Reading a nanobody interface with archaeal Rpo5

A protein surface rich in carboxylates poses a chemical problem: these groups are well solvated, and a binder must make up for any water it strips from them. Such a site lies on Rpo5, a subunit of archaeal DNA-directed RNA polymerase, where aspartates and glutamates mingle with a few basic and nonpolar residues. The binder here is a nanobody. All structures and changes in binding described below are predicted by computation, and none is measured.

Target sequence, possibly a single domain: MLKTEILQHNLVPEHTILSDEEAEKVLLDMNITEDQLPKILPNDPVVKAIEAKEGDILKITTKSQTAGIFVKYRIVRR

Starting nanobody: QVQLQESGGGLVQTGGSLRLSCKASGRDFSNYAMAWSRQAPGKQREFVASISRSGSLIYYSGSVKGRFTVSRDNAKETVYLQMNDLKPEDSAVYYCAARRGPTGLQNLDAYDYWGRGTQVTVSS

The two are predicted to dock like this:
């Protein structure tokens, strides 16, 4: 599956890479550190598709027709 | 892996200036946040300044804010510390440090790679 095709698949939530400023704000707002975030591996197909690097923090947005919008965060780490 | 080498230290009079450089060798310098720390004899290591991967976030300890400026040049794989209005209490070995990722910039324990240090001595 091509990178753009995997990102457009209906079952794959939107993944975006946070800027340094966004990452700092998110962790401060949650009162946690990077070590407390769930991980996603660098070789994950979505990580490869968006060209995220080890250390990047990803914002994962899921839209449900019935439950609305859900946001969670993961860090790219082995 | 990244290796770090500081330079630019020396002896300077109170009120003087020095510019420290930290040259990185290895891959992926632009994905590292960088920090400066210092340690005087008999004292604990102290956070001085840090700069995020892009340079967009910069932090200083209260003791150096307004006098020191951290900057980076990703093309030269180098981070700098411009030290102005130096005081005897600034005398220390200054160390450069690196970590991957966007946050934890003021926590020295989060930095994985460290240089050997450069001595700064400020005379009265």
């Amino acid at each position: 599956m091509l990178k753009t095709e995997i990102l457009q698949h209906n079952l794959v939530p939107e993944h975006t890479i946070l800027s340094d400023e966004e990452a700092e704000k998110v962790l401060l707002d949650m009162n946690i550190t990077e070590d407390q975030l769930p991980k996603i591996l660098p070789n994950d197909p979505v990580v490869k598709a968006i060209e995220a690097k080890e250390g990047d923090i990803l914002k994962i947005t899921t839209k449900s027709q019935t439950a609305g919008i859900f946001v969670k965060y993961r860090i790219v780490r082995r | 892996q990244v290796q770090l080498q500081e330079s630019g230290g020396g002896l300077v009079q109170t009120g003087g200036s020095l510019r420290l450089s930290c040259k990185a060798s290895g891959r992926d310098f632009s994905n590292y946040a960088m920090a400066w720390s210092r340690q005087a004899p008999g004292k604990q290591r102290e956070f001085v300044a840090s700069i995020s991967r892009s340079g967009s976030l910069i932090y200083y300890s209260g003791s150096v804010k307004g006098r020191f400026t951290v900057s980076r040049d990703n093309a030269k794989e180098t981070v700098y510390l411009q030290m102005n209005d130096l005081k005897p209490e600034d005398s220390a070995v200054y160390y450069c440090a690196a970590r991957r990722g966007p946050t934890g910039l003021q926590n020295l324990d989060a930095y994985d790679y460290w240089g050997r240090g450069t001595q700064v001595t400020v005379s009265s």

Residues are numbered sequentially along each chain, without an antibody numbering scheme. At the start, the binder's CDR1 loop meets target Lys53 and Glu54. CDR2 faces the helix bearing target Asp20, Glu21 and Glu24, and reaches Asp56 on a strand. CDR3 covers target Ala23, Leu27 and Ile57 and pairs with Glu34 and Glu54. Each mutant is made from, and compared with, the best design so far, called the baseline.

Q: What does Ser52Lys do in CDR2?

A: It is expected to reduce affinity and is not kept. Ser52 sits against target Asp20 and hydrogen-bonds to it, whereas the lysine mutant cannot be placed reliably on the target. The charge is complementary, but a long side chain probably does not fit where a small hydroxyl already reaches.

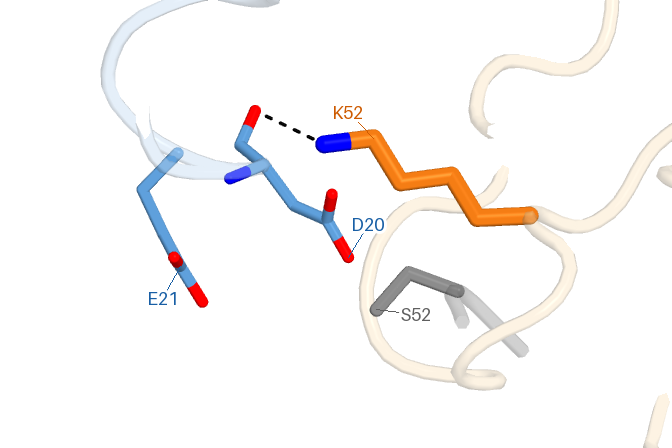
Ser52Lys near target Asp20 and Glu21, with the old side chain gray, the new one orange and target residues blue. These views use one predicted model apiece and draw its polar contacts as dashes; only those that persist from model to model count as bonds in the text.

Q: How does Tyr59Gln, also in CDR2, fare?

A: It ranks worse, so the starting design remains the baseline. Tyr59 hydrogen-bonds to target Glu24, and with glutamine the binding arrangement becomes uncertain. An amide can also donate hydrogen bonds, but this shorter, neutral side chain may reach the carboxylate poorly.

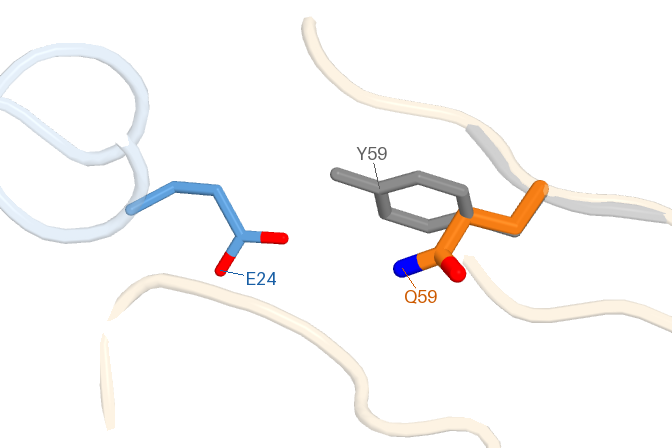
Tyr59Gln and target Glu24, with the mutant overlaid on the baseline's pose.

Q: What follows from Gly104Asp in CDR3?

A: Predicted affinity increases, and Asp104 enters the baseline. Neither glycine nor aspartate keeps a lasting contact with the target, so the contacts do not explain the result. Replacing a flexible glycine might steady the loop, but that is conjecture.

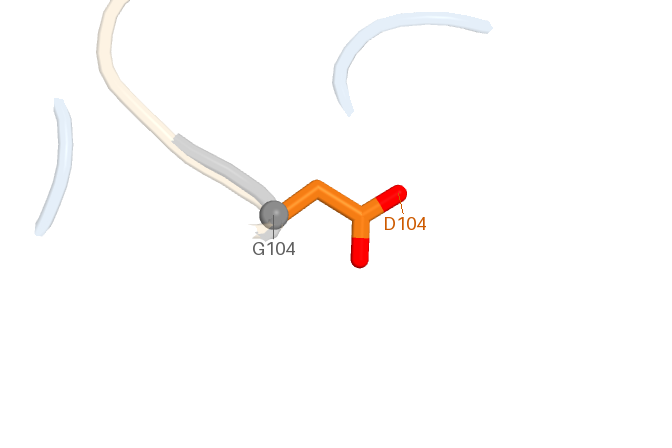
Gly104Asp, with no target residue close enough to be drawn.

Q: What is the effect of Tyr59Lys in CDR2?

A: This edit is expected to enhance affinity and is carried forward alongside Asp104. The tyrosine's hydrogen bond to target Glu24 becomes a salt bridge. Since glutamine fared worse here, the likely advantage is a positive charge on a chain long enough to meet the glutamate.

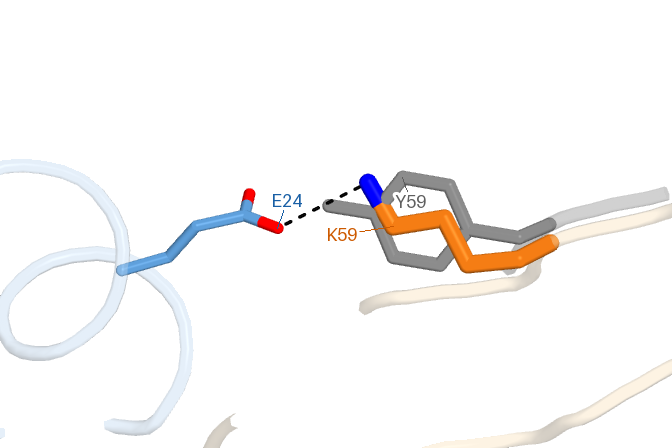
Tyr59Lys beside target Glu24.

Q: How does Asn31Ile in CDR1 compare with the baseline?

A: It brings a large predicted loss and is set aside. Asn31 rests against target Lys53 and hydrogen-bonds to the backbone of Glu54. Isoleucine keeps the Lys53 contact but has no polar side-chain group for that bond. Binder Asp28 also loses its salt bridge to target Lys53, which suggests that in this setting the disturbance spreads along the loop.

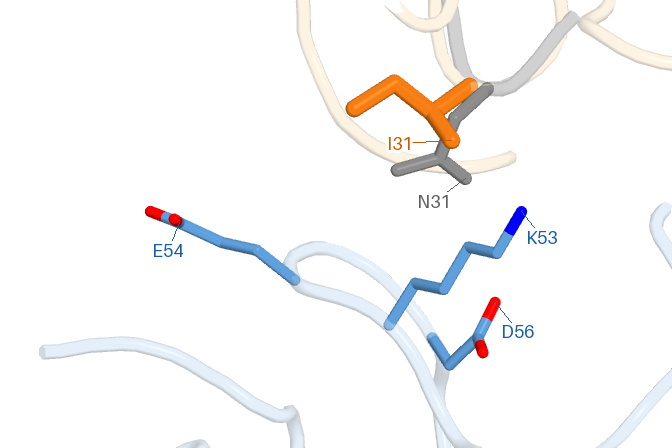
Asn31Ile with target Lys53, Glu54 and Asp56.

Q: What does Ser56Lys do in CDR2?

A: Predicted affinity decreases, and serine stays. In this baseline Ser56 touches target Glu21, without the hydrogen bond it made at the start. Lysine touches the same residue but forms no salt bridge, so it may restrict a flexible chain for little return.

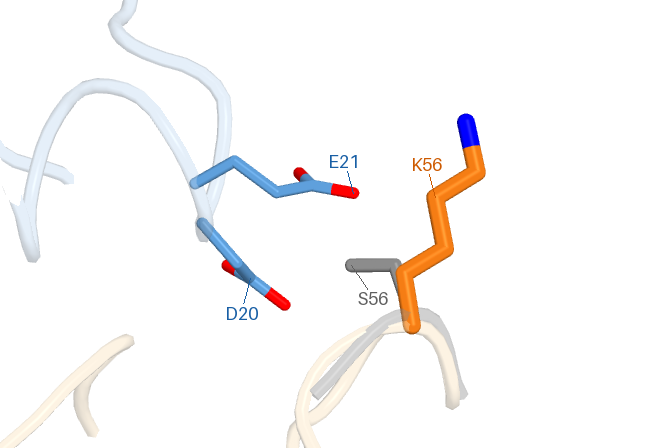
Ser56Lys near target Asp20 and Glu21.

Q: What happens with Arg99Tyr/Arg100Tyr in CDR3?

A: The pair is predicted to be severely damaging, and neither edit is kept. Arg99 forms a salt bridge with target Glu34, though it lies near the like-charged Arg77 of the target. Arg100, initially salt-bridged to target Glu54, now only leans against it. The mutant has no dependable modelled position. Lost charge pairing or the bulk of the rings could be responsible, and the edits cannot be judged separately.

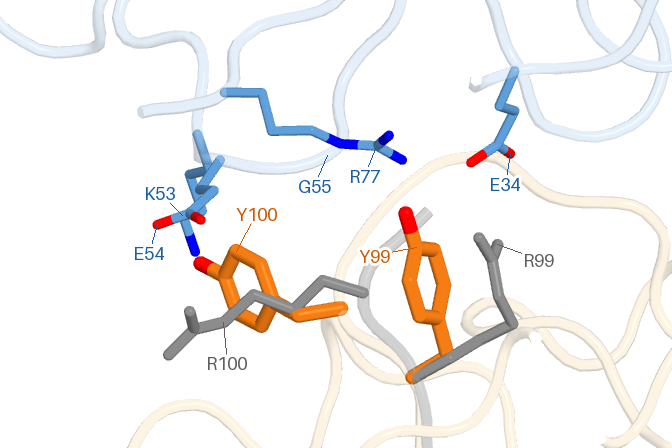
Arg99Tyr/Arg100Tyr overlaid on the baseline's pose, with target Glu34, Lys53, Glu54, Gly55 and Arg77.

Q: How does Leu57Ala in CDR2 fare?

A: It ranks far worse and is dropped. Leu57 lies across target Asp20, Glu21 and Glu24, while the alanine mutant yields no trustworthy complex. Even acidic side chains have nonpolar carbons, and leucine probably covers these in a way that a methyl group cannot.

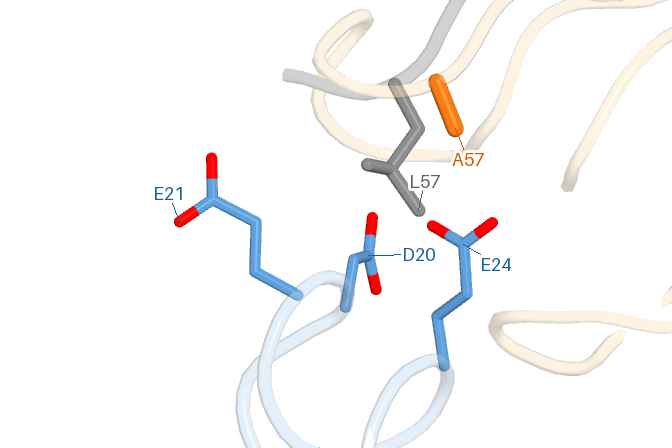
Leu57Ala with target Asp20, Glu21 and Glu24.

Q: What comes of Arg53Lys in CDR2?

A: The result is a predicted loss, so arginine remains. Binder Arg53 forms salt bridges with target Asp20 and Asp56, plus a backbone hydrogen bond to Asp20. Lysine keeps the Asp56 bridge but merely touches Asp20, and the bridge from binder Asp28 to target Lys53 disappears. Arginine's broad guanidinium group seems better able to span the aspartates than a compact ammonium group.

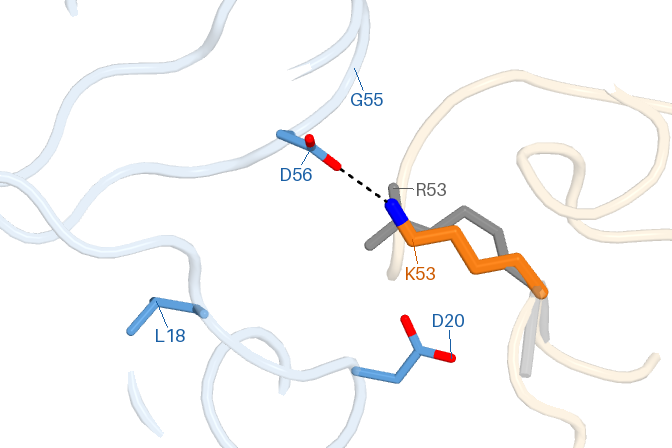
Arg53Lys with target Leu18, Asp20, Gly55 and Asp56.

Q: What is the effect of Asn31Ile/Arg100Val, in CDR1 and CDR3?

A: The combination is predicted to be advantageous, and both edits join Asp104 and Lys59 in the baseline. Ile31 again touches target Lys53 without bonding to the Glu54 backbone, and Val100 takes over arginine's contact with Glu54. Elsewhere, binder Arg27 gains a salt bridge to target Glu54, Ser30 a hydrogen bond to target Lys53, and Pro102 a contact with target Glu34.

Asn31Ile alone ranks far worse on the same baseline, so its effect depends on position 100. Perhaps the smaller valine lets the loops settle and opens Glu54 to Arg27. Arg100Val is not tried alone, so whether isoleucine adds anything is unknown.

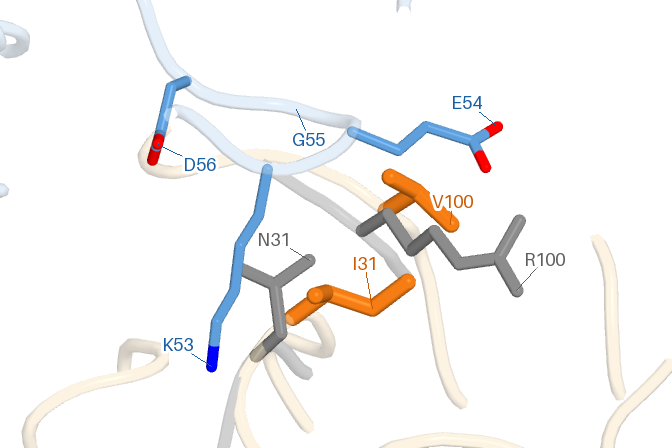
Asn31Ile/Arg100Val with target Lys53, Glu54, Gly55 and Asp56.

Q: What does Gly55Arg do in CDR2?

A: It is expected to reduce affinity and is not adopted. Binder Gly55 only grazes target Asp20, and arginine finds no steady partner. The contacts explain little, though glycine may allow a backbone turn that arginine strains.

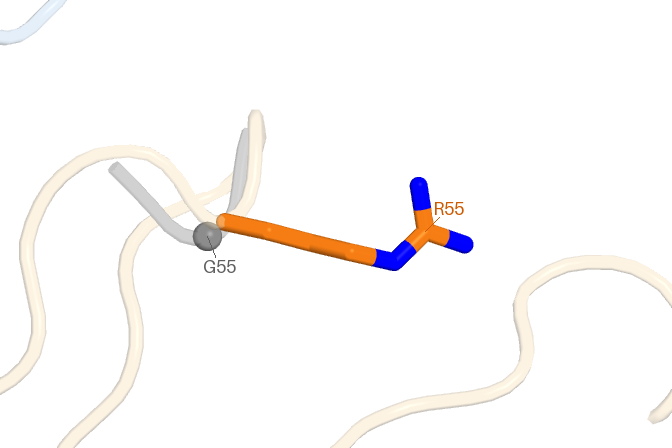
Gly55Arg, with no target residue near enough to be shown.

Q: How does Ile31Phe in CDR1 compare?

A: Predicted affinity decreases sharply, and Ile31 stays. Both side chains lie against target Lys53, but with phenylalanine the salt bridge from binder Asp28 to that lysine is lost. The ring may shift the lysine or the loop. Asn31Ile alone breaks the same bridge, so this corner appears sensitive to fit.

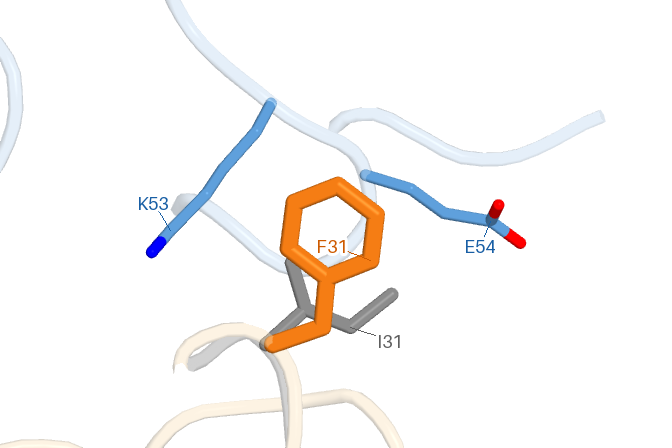
Ile31Phe with target Lys53 and Glu54.

Q: What follows from Ser54Ile in CDR2?

A: A large predicted loss leaves the baseline unchanged. Ser54 hydrogen-bonds to target Asp20 through both side chain and backbone, whereas isoleucine makes only glancing contact. The salt bridges from binder Arg27 to target Glu54 and from binder Asp28 to target Lys53 also vanish. A branched hydrocarbon cannot replace the hydroxyl's bond and probably nudges the binder out of position.

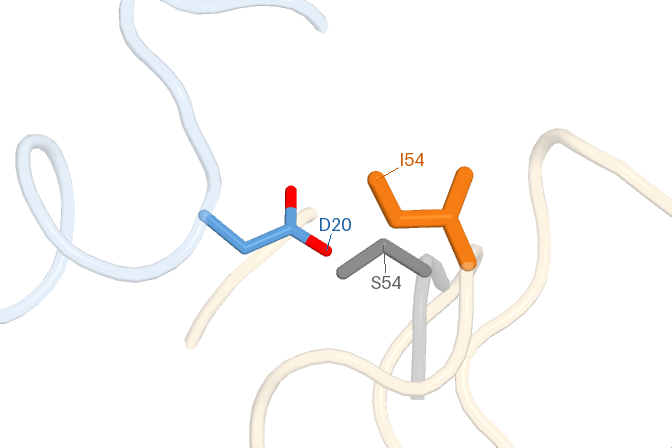
Ser54Ile beside target Asp20.

Q: How does Arg53Phe in CDR2 fare?

A: This mutant ranks far worse and is discarded. Where Arg53 links target Asp20 and Asp56, phenylalanine leaves the complex without a well-defined arrangement. The ring offers bulk but no positive charge or side-chain hydrogen-bond donor, probably leaving the aspartates poorly compensated.

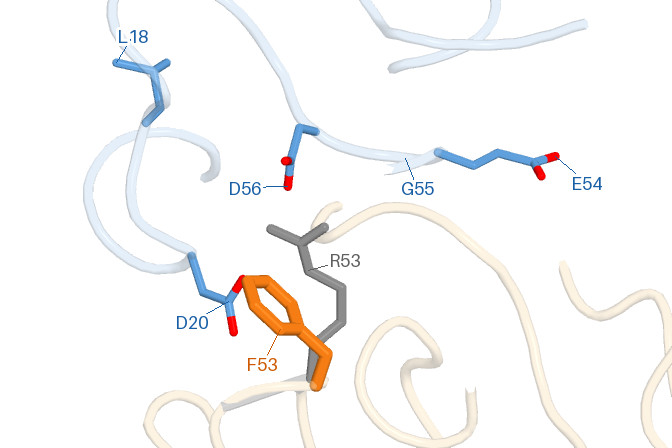
Arg53Phe overlaid on the baseline's pose, with target Leu18, Asp20, Glu54, Gly55 and Asp56.

Q: What about Arg53Asn at the same position?

A: It is expected to reduce affinity greatly, so Arg53 is retained. Asparagine is polar but short and neutral, unable to reproduce the salt bridges to target Asp20 and Asp56, and the binder's placement is again uncertain. Taken with lysine and phenylalanine, this suggests that charge, reach and guanidinium shape all matter here.

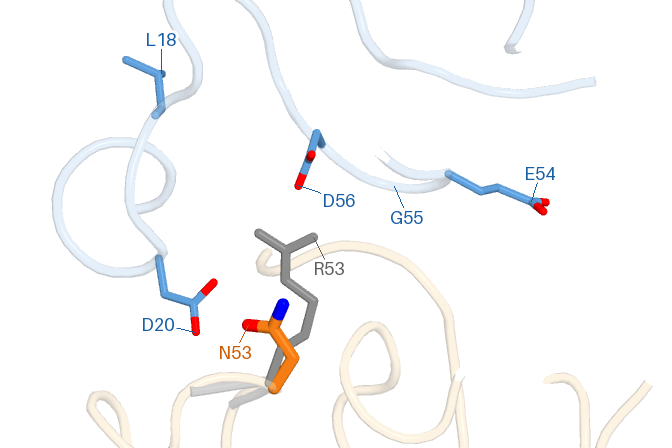
Arg53Asn superimposed on the baseline's pose, with target Leu18, Asp20, Glu54, Gly55 and Asp56.

Q: What is the effect of Thr103Leu in CDR3?

A: It is predicted to be very damaging and is not kept. Like threonine, leucine contacts target Ala23, Glu24, Leu27 and Glu34 and keeps a backbone hydrogen bond to Glu34. The side-chain hydrogen bond to Glu34 is lost, however, as are binder Pro102's contact with that residue and binder Arg27's bridge to target Glu54. This partly nonpolar patch seems to suit a compact residue with a hydroxyl.

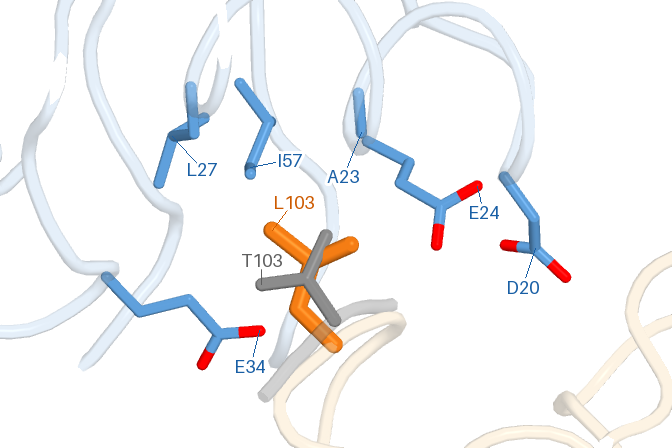
Thr103Leu with target Asp20, Ala23, Glu24, Leu27, Glu34 and Ile57.

Q: What happens with Leu57Lys in CDR2?

A: Predicted affinity falls steeply, and leucine stays. Lysine gains a salt bridge to target Glu24 and still touches Glu21, but gives up leucine's contact with Asp20. Binder Ser52 also loses its hold on Asp20, and binder Arg53 its backbone hydrogen bond there. As the alanine mutant also suggests, leucine's shape probably seats CDR2, and a new ion pair does not make up for it.

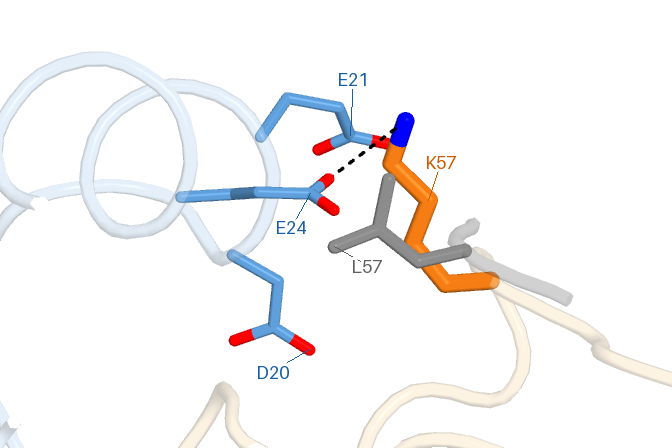
Leu57Lys with target Asp20, Glu21 and Glu24.

Q: How does Ser56Lys fare on the baseline that includes Ile31 and Val100?

A: It again ranks worse and is left out. Serine and lysine both touch target Glu21, and still no salt bridge forms. The contacts give no clear cause, but a nearby acid is apparently not enough to reward a lysine.

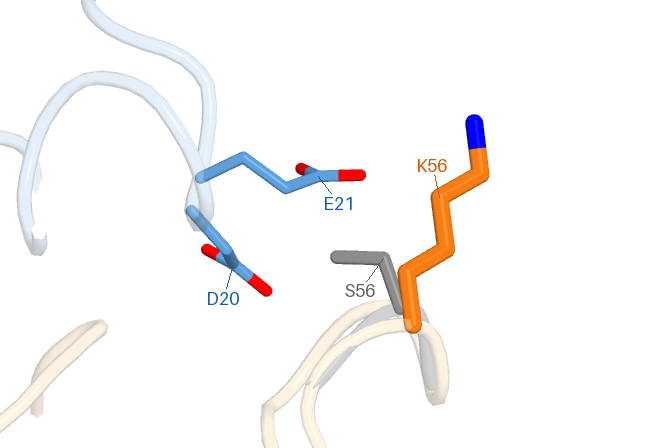
Ser56Lys on this baseline, near target Asp20 and Glu21.

The best design overall carries Asn31Ile/Tyr59Lys/Arg100Val/Gly104Asp. It ranks far better than the start, and its interface is predicted with confidence.

Final nanobody: QVQLQESGGGLVQTGGSLRLSCKASGRDFSIYAMAWSRQAPGKQREFVASISRSGSLIKYSGSVKGRFTVSRDNAKETVYLQMNDLKPEDSAVYYCAARVGPTDLQNLDAYDYWGRGTQVTVSS

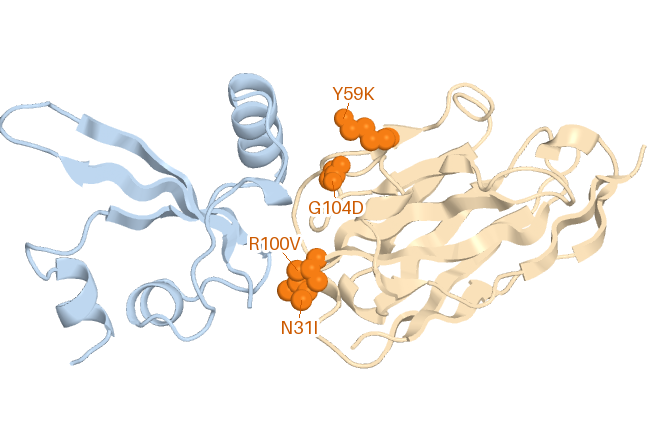
The whole final complex, with the target pale blue, the binder pale orange and side chains that differ from the start as orange spheres.

The predictions favor a binder anchored on target Asp20, with small hydroxyl side chains at binder positions 52 and 54 and an arginine at 53 that also reaches target Asp56. They favor Leu57 against the acidic helix, Lys59 paired with target Glu24, and serine and glycine left at 56 and 55. In CDR3, Thr103 supplies close fit and hydrogen bonding to target Glu34, supported by Pro102 and Arg99, while Asp104 is favored for reasons the contacts do not reveal. Around target Lys53 and Glu54, the preferred design has Ile31 together with Val100, with binder Arg27, Asp28 and Ser30 making the polar links.

The predictions disfavor adding positive charge simply because the target is acidic, as at binder positions 52, 55, 56 and 57. They also disfavor shrinking Leu57, replacing Arg53, trading the hydroxyls at 54 and 103 for larger hydrocarbons, and placing aromatic rings at 31 or at 99 and 100 together. On this modelled surface, charge helps where it reaches a partner without disturbing the neighboring fit.